# Editing a minibinder against a bacterial AraC-family transcriptional regulator

Target, an AraC-family transcriptional regulator: MTSKPDQEQRLRDLKLLRKVKDRIDREYAQPLDVEALARGVHMSAGHLSREFRKAYGEPPYSYLMTRRVERAMTLLRRGDLSVTDICFAVGFGSLGTFSTRFSELVGMSPRVYRDKATSGGAGIPPCVSKQVTRPVRNREAKVPDPYIG

Starting binder: SFILPKFFGRILMRRFLNKVEKLPKDDKLEKKIKKAGKEALKEFKKEKGDDKAKDFEKKLKKIVDFHIKNR

Co-folded model of the target and the binder:
Amino acid sequence: MTSKPDQEQRLRDLKLLRKVKDRIDREYAQPLDVEALARGVHMSAGHLSREFRKAYGEPPYSYLMTRRVERAMTLLRRGDLSVTDICFAVGFGSLGTFSTRFSELVGMSPRVYRDKATSGGAGIPPCVSKQVTRPVRNREAKVPDPYIG
Amino acid sequence: SFILPKFFGRILMRRFLNKVEKLPKDDKLEKKIKKAGKEALKEFKKEKGDDKAKDFEKKLKKIVDFHIKNR
């Protein structure tokens, strides 16, 4: 049984962890420095990492990478952007890092994933492939609308 | 498929966590958190099989307990 001051501290920490998670959810495509996020909630990077993992199952950097790769998969399935454009659109600073993280999480390169997703429908399990409905309200800025899609 | 092992569990965990965050703080909160956790585990087992669900279930149980205690 935890004491009342310990419980109050955990509640405060949970609120701070929510602020970090919410910022990652909103801004994953922006340059995010996890160490700066930790300072912004008055935690060391190590303390944030441990507490964030307890609450959300993975440390903040891993959470950030997962969100970026999920968005990248959505954009790759659309098929109207280059792999290079998608890499930077979802917040990676280099193609090398993007390719490595994508391959680790998805199990194939971004190029192979796009080719499978665009060449005949999804050969990708429905639980991983999001239901992408194509009335498109938010296409990428660099590619004109090629179709109703 | 090898696409699923790491990434799938994280997708399901995040969906569970987002669902929990939207639940109202009422006297049914604990029951609803547990129900959402059972649903996430059932979906994991459906796609990956019972053998591969051990680590996911252990992690999920810790996360469920955390949110029951701290919400």

All structures here are computed, and every binding outcome is a prediction drawn from them, not a measurement.

## Mutant 1

Problem: Classify the predicted effect of the binder edits I3K+K6S+H67Q on affinity: enhancing, neutral or detrimental?

Solution: Detrimental, so the starting design remains the incumbent, the best so far. In the binder's N-terminal loop, Ile3 grazes target Met108, whereas Lys3 grazes target Val106. In helix 1, Ser6 gives up Lys6's faint contact with target Glu104. In helix 3, Gln67 keeps His67's hydrogen bond to the backbone of target Ala55. The binder shifts, and its Phe7 leaves target Glu70. No single edit can be blamed.

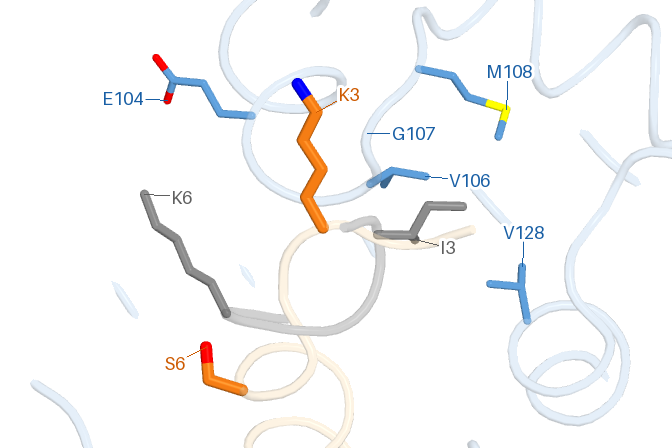
I3K+K6S near target Glu104, Val106 and Met108, with old side chains gray, new ones orange and target residues blue. Throughout, dashed lines are the polar contacts of just the one model drawn; the text follows the consensus of the predictions, so the two can differ.

## Mutant 2

Problem: Suppose I63D were present. Would the model make this a poorer binder?

Solution: Yes, a far poorer one. Binder Ile63, in helix 3, lies lightly against the target stretch from Arg53 to Gly57. With aspartate, no reliable binding arrangement emerges. Placing a charge against target Ala55 and Tyr56 probably costs too much desolvation, although the edit could also disturb the binder's fold.

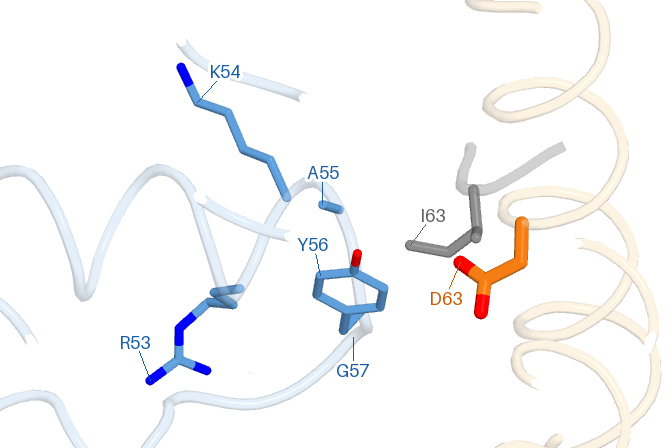
I63D beside target Lys54, Ala55, Tyr56 and Gly57.

## Mutant 3

Problem: Tag the predicted binding of I3V+L17H+I63M: better, worse or tie.

Solution: Worse. Binder Val3 rests on target Met73, where Ile3 only brushed target Met108. His17, in helix 1, lies against target Tyr56 as Leu17 did, and Met63 now joins it. As the binder shifts, its N-terminal loop gains contacts, but its His67 loses the hydrogen bond to target Ala55. That loss or the more polar residue at 17 may matter, but the edits cannot be separated.

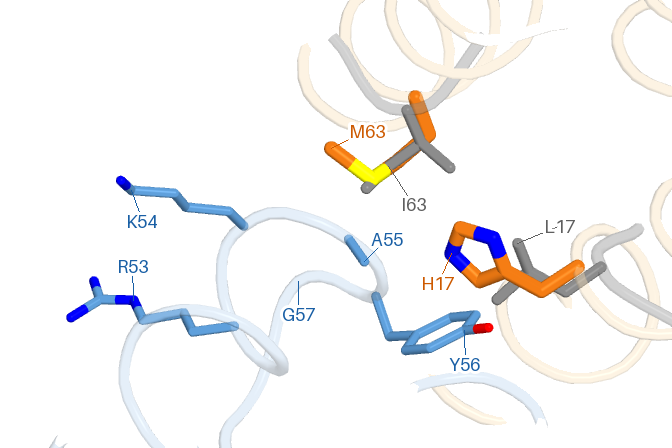
I63M+L17H around target Ala55, Tyr56 and Gly57.

## Mutant 4

Problem: Is N70Y expected to enhance or reduce affinity?

Solution: Neither, so it is not kept. Binder Asn70, at the end of helix 3, skims target Arg10, Leu11 and Leu14. Tyrosine settles against target Arg10, as does binder Phe66 in the shifted complex, and binder Lys69 moves away from that like charge. The contacts look favorable and do not explain the tie.

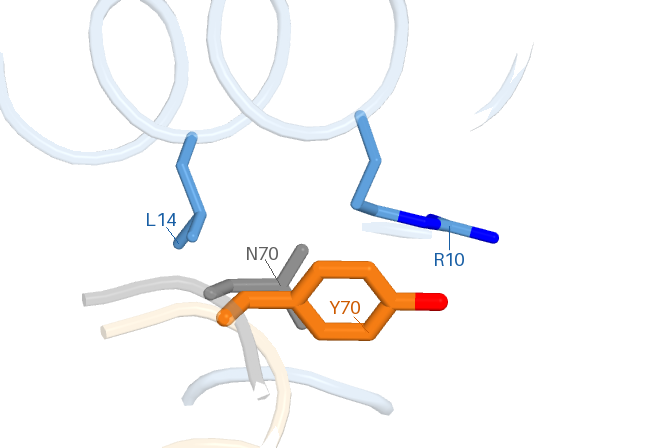
N70Y next to target Arg10 and Leu14.

## Mutant 5

Problem: Classify the modelled effect of E21F: enhancing, neutral or detrimental?

Solution: Strongly detrimental. Binder Glu21, in helix 1, forms a salt bridge with target Arg18, despite the nearby negative charge of target Asp22. With phenylalanine, the model finds no convincing complex. The ion pair is impossible, and a bulky, rigid ring may fit poorly on this charged surface.

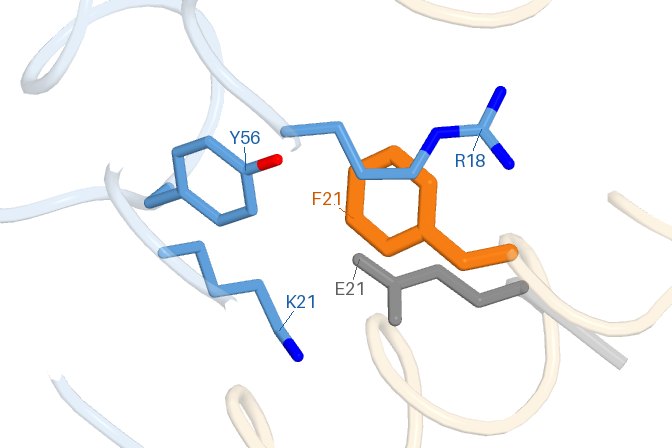
E21F among target Arg18, Lys21 and Tyr56.

## Mutant 6

Problem: Suppose R15L+F66V+N70R were present. Would predicted binding weaken?

Solution: No, it is about as good as before, and the incumbent stays. In helix 1, Leu15 reaches target Cys127 and Gln131, where Arg15 had no lasting partner. In helix 3, Val66 keeps Phe66's contacts with target Lys54 and Ala55 but loses target Leu14. Binder Arg70 leans on target Arg10 and pairs with target Glu51, while approaching the like-charged target Lys54. Gains and losses may cancel.

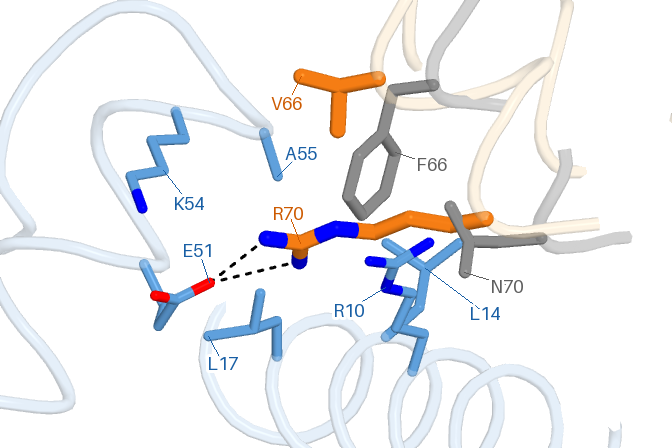
N70R+F66V near target Arg10, Leu14, Glu51, Lys54 and Ala55.

## Mutant 7

Problem: Tag I63V by its computed binding: better, worse or tie.

Solution: Worse. Valine at binder position 63 still brushes target Lys54 through Gly57, but no longer reaches target Arg53. The contacts barely explain the drop. Together with I63D, it suggests that this position needs enough hydrophobic bulk, whether for the interface or the binder's own core.

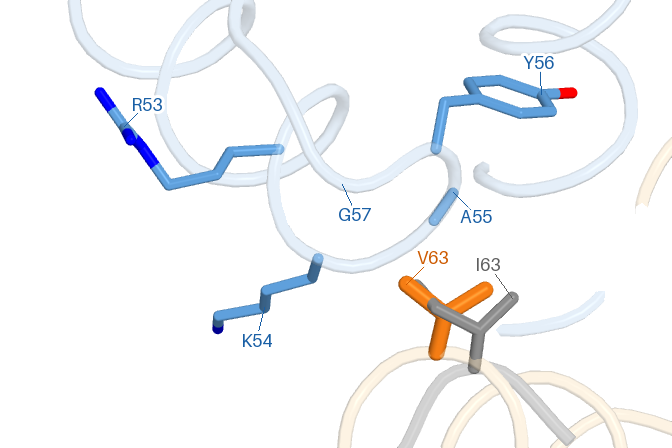
I63V alongside the target stretch from Arg53 to Gly57.

## Mutant 8

Problem: Is F7Y expected to be affinity-enhancing or affinity-reducing?

Solution: Expected to be reducing. Binder Phe7, in helix 1, nestles among target Thr66, Val69, Glu70, Met73 and Leu105. Tyr7 keeps only Leu105 of these, adding a backbone hydrogen bond to it and contact with target Glu104. The largely nonpolar pocket probably has no room or partner for the hydroxyl, and new contacts from binder Arg10 and Arg15 do not compensate.

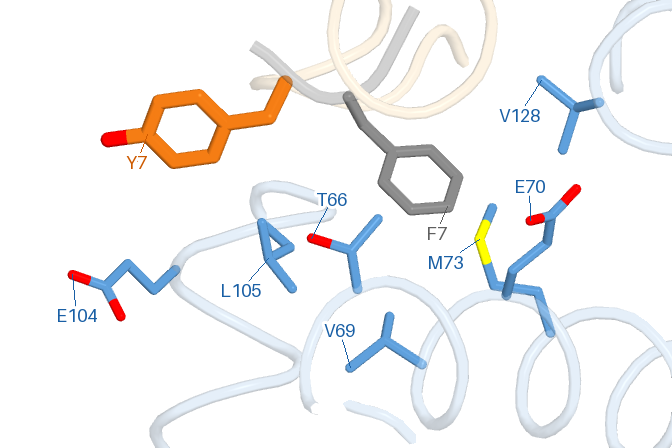
F7Y with target Thr66, Val69, Met73, Glu104 and Leu105.

## Mutant 9

Problem: Classify the predicted effect of R10P+I11Y+R71P: enhancing, neutral or detrimental?

Solution: Strongly detrimental. Binder Arg10, in helix 1, makes a salt bridge to target Glu58 and a hydrogen bond to target Ser62; proline makes neither. Binder Ile11 rests on target Glu70, whereas Tyr11 turns to target Cys127 and Gln131. At the binder's C-terminus, Pro71 removes Arg71's like-charge encounter with target Arg18. Proline within a helix is the natural suspect, since it lacks a backbone hydrogen-bond donor, but it is not tested alone.

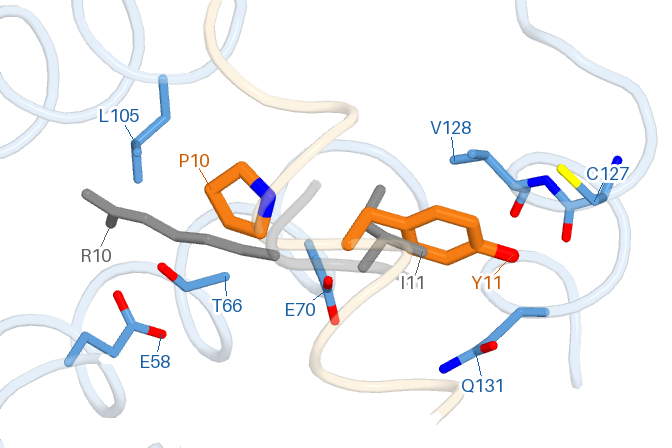
R10P+I11Y near target Glu58, Glu70, Cys127 and Gln131.

## Mutant 10

Problem: Suppose L17W were present. Would this be a poorer binder in the model?

Solution: Yes, a poorer one. Leucine and tryptophan at binder position 17 both lie against target Tyr56, so the larger ring gains no new partner. The contacts show no clear cause, though crowding is plausible.

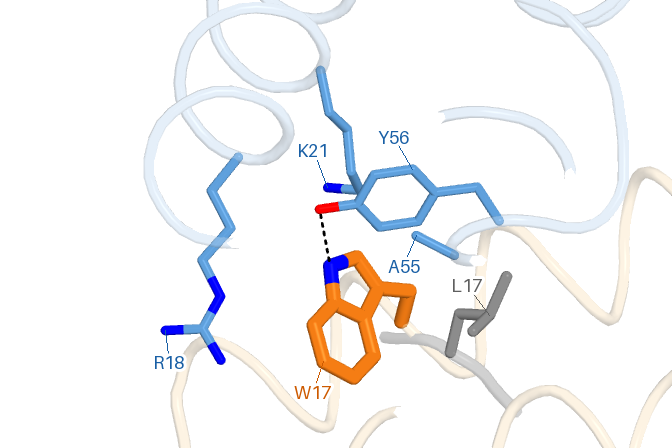
L17W facing target Tyr56, with target Arg18, Lys21 and Ala55 nearby.

## Mutant 11

Problem: Tag the predicted binding of L4F+E21R+I63L: better, worse or tie.

Solution: Tie, so the incumbent stays. Binder Leu4, in the N-terminal loop, has no lasting partner, but Phe4 spreads over a hydrophobic patch including target Met73, Val106, Met108 and Tyr113. Binder Leu63 sits more firmly than isoleucine on target Tyr56 and Gly57. Binder Arg21 replaces the salt bridge to target Arg18 with a like-charge approach, and binder Asn18 loses its hydrogen bond to target Lys21. Better packing may offset poorer electrostatics. The salt bridge is evidently dispensable here, so its loss may not fully explain E21F.

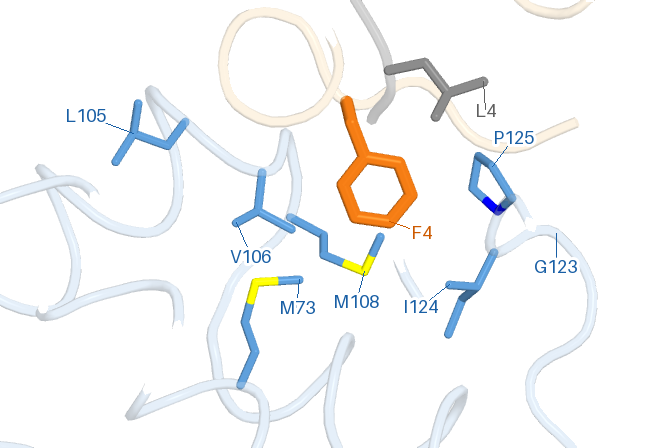
L4F beside target Met73, Val106, Met108, Ile124 and Pro125.

## Mutant 12

Problem: Is K59N expected to enhance or reduce affinity?

Solution: Expected to enhance it greatly, and this mutant becomes the incumbent. Binder Lys59, in helix 3, only grazes target Gly57, and asparagine holds no contact at all. The effect therefore appears indirect. The binder repositions: its Ile3 settles on target Met73, and its Leu4 meets target Val106 through packing and a backbone hydrogen bond, while its Phe7 leaves target Glu70. Mutant 3 gains similar loop contacts yet fares worse, so these may be only part of the explanation.

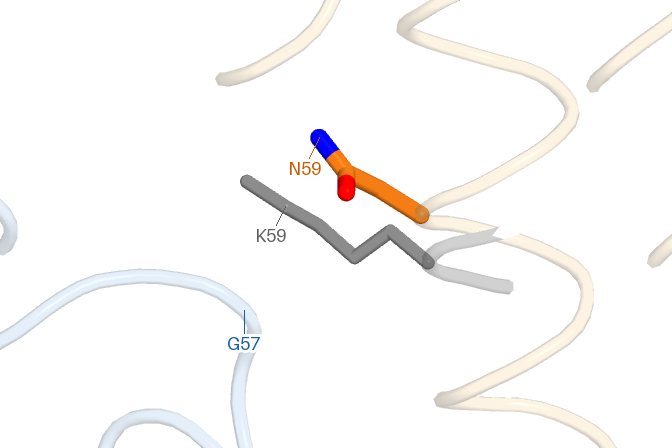
K59N near target Gly57.

## Mutant 13

Problem: Classify the computed effect of L17T on the new incumbent: enhancing, neutral or detrimental?

Solution: Neutral, and the incumbent is unchanged. Threonine at binder position 17 keeps leucine's contact with target Tyr56. Binder Glu21 now touches and hydrogen-bonds to that tyrosine, and binder Ile63 closes on target Ala55. The smaller side chain may make room for its neighbors, offsetting its reduced hydrophobic surface.

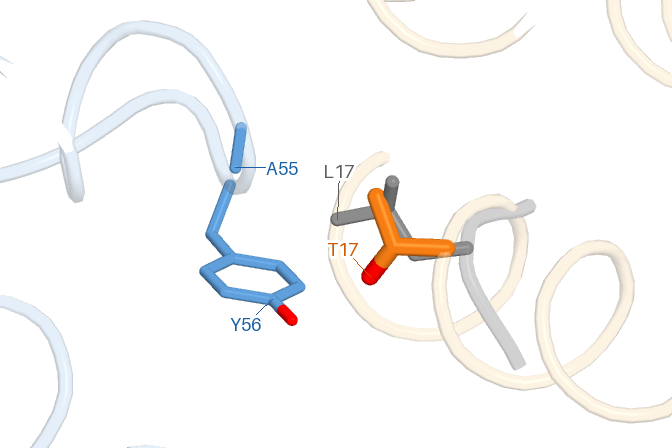
L17T beside target Ala55 and Tyr56.

## Mutant 14

Problem: Suppose K32R were present. Would predicted binding suffer?

Solution: No, it stays about the same, and the edit is dropped. Binder position 32 lies in helix 2, where neither lysine nor arginine engages the target. A charge-preserving swap away from the interface has little to act on.

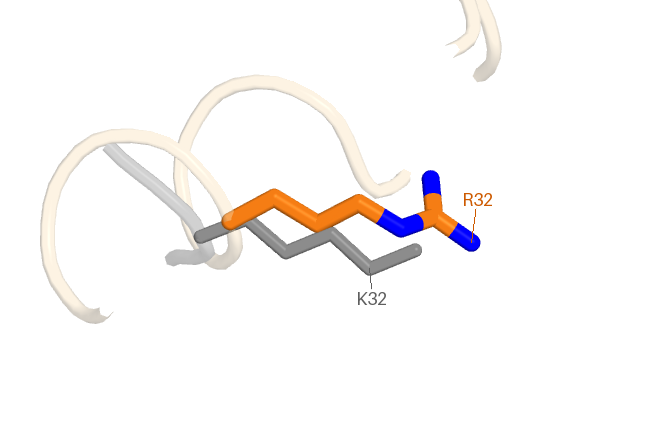
K32R, with no target residue close enough to be drawn.

## Mutant 15

Problem: Tag the modelled binding of L4N+I11L+L17T: better, worse or tie.

Solution: Better, and all three edits join K59N in the incumbent. Binder Asn4 keeps Leu4's packing and backbone hydrogen bond with target Val106, though not its contact with target Gly107. Binder Leu11 rests on target Glu70 as isoleucine did, and Thr17 stays on target Tyr56, which again hydrogen-bonds to binder Glu21. Binder Arg14 stops packing against target Arg67 and gains a salt bridge to target Asp25 and a hydrogen bond to target Tyr63. These polar links may explain the gain. Since L17T alone is neutral, at least one other edit seems necessary.

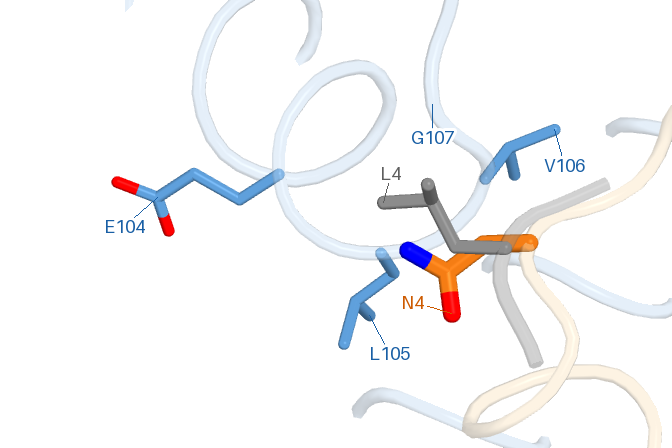
L4N along target Glu104, Leu105, Val106 and Gly107.

## Mutant 16

Problem: Is T17L+N70Y+R71I expected to be affinity-enhancing or affinity-reducing?

Solution: Expected to be neither, so the incumbent stands. Binder Asn70 now touches target Arg10; tyrosine adds a hydrogen bond to it and reaches target Leu11 and Leu14. Binder Ile71 loses Arg71's contact with target Leu14. Restored Leu17 still meets target Tyr56, but binder Glu21 lets go of that ring, supporting the idea that threonine makes room. The changes may balance.

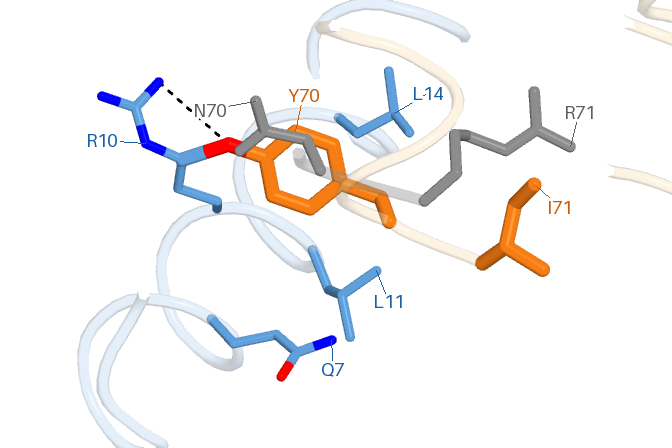
N70Y+R71I near target Arg10, Leu11 and Leu14.

## Mutant 17

Problem: Classify the predicted effect of F2R+I3V+R10N: enhancing, neutral or detrimental?

Solution: Neutral, and none is kept. In the binder's loop, Phe2 lies on target Met108, Tyr113 and Lys116, whereas Arg2 touches target Gly107 and Met108 and nears the like-charged Lys116. Val3 loses Ile3's contact with target Met73, and binder Asn4 moves its backbone hydrogen bond from target Val106 to Leu105. Binder Asn10 replaces the salt bridge to target Glu58 with a hydrogen bond and loses target Ser62. The loop seems adaptable, and arginine at 10 is not essential in this combination.

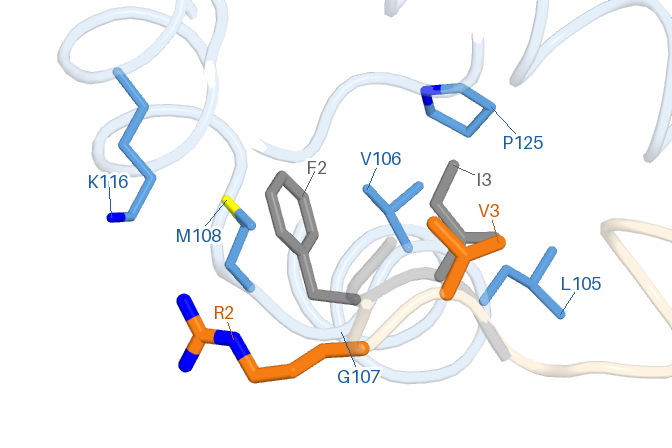
F2R+I3V near target Leu105, Val106, Met108 and Lys116, with the old binder laid onto the new pose.

## What this target wants

The best design carries L4N+I11L+L17T+K59N and is predicted to bind far better than the start.

Final binder: SFINPKFFGRLLMRRFTNKVEKLPKDDKLEKKIKKAGKEALKEFKKEKGDDKAKDFEKNLKKIVDFHIKNR

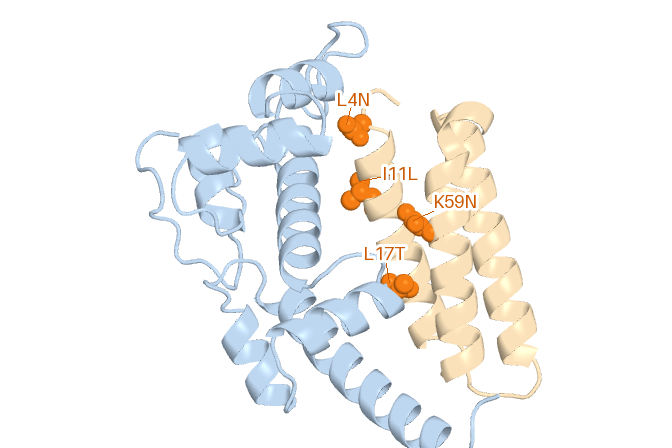
The final complex, with the target pale blue, the binder pale orange and side chains that differ from the start as orange spheres.

The predictions favor an interface built on binder helices 1 and 3. Binder position 7 suits phenylalanine, which fills the pocket around target Val69, Met73 and Leu105. Position 63 suits a substantial aliphatic residue, isoleucine or possibly leucine, against target Ala55 and Gly57, with binder Phe66 and His67 holding the same stretch. Position 17 takes leucine or threonine against target Tyr56.

Polar partners complete the modelled interface. Binder Glu21 meets target Arg18, Lys21 and Tyr56; binder Arg14 meets target Asp25, Tyr63 and Glu70; and binder position 10 offers a hydrogen-bond donor to target Glu58. The N-terminal loop pairs its backbone with target Val106 or Leu105 and accepts varied side chains. Asparagine is strongly favored over lysine at binder position 59, although it makes no lasting contact.

The predictions disfavor tyrosine at binder position 7, tryptophan at 17, phenylalanine at 21, aspartate or valine at 63, and probably proline within helix 1. Extra contacts from position 70 bring no computed gain in any mutant tried.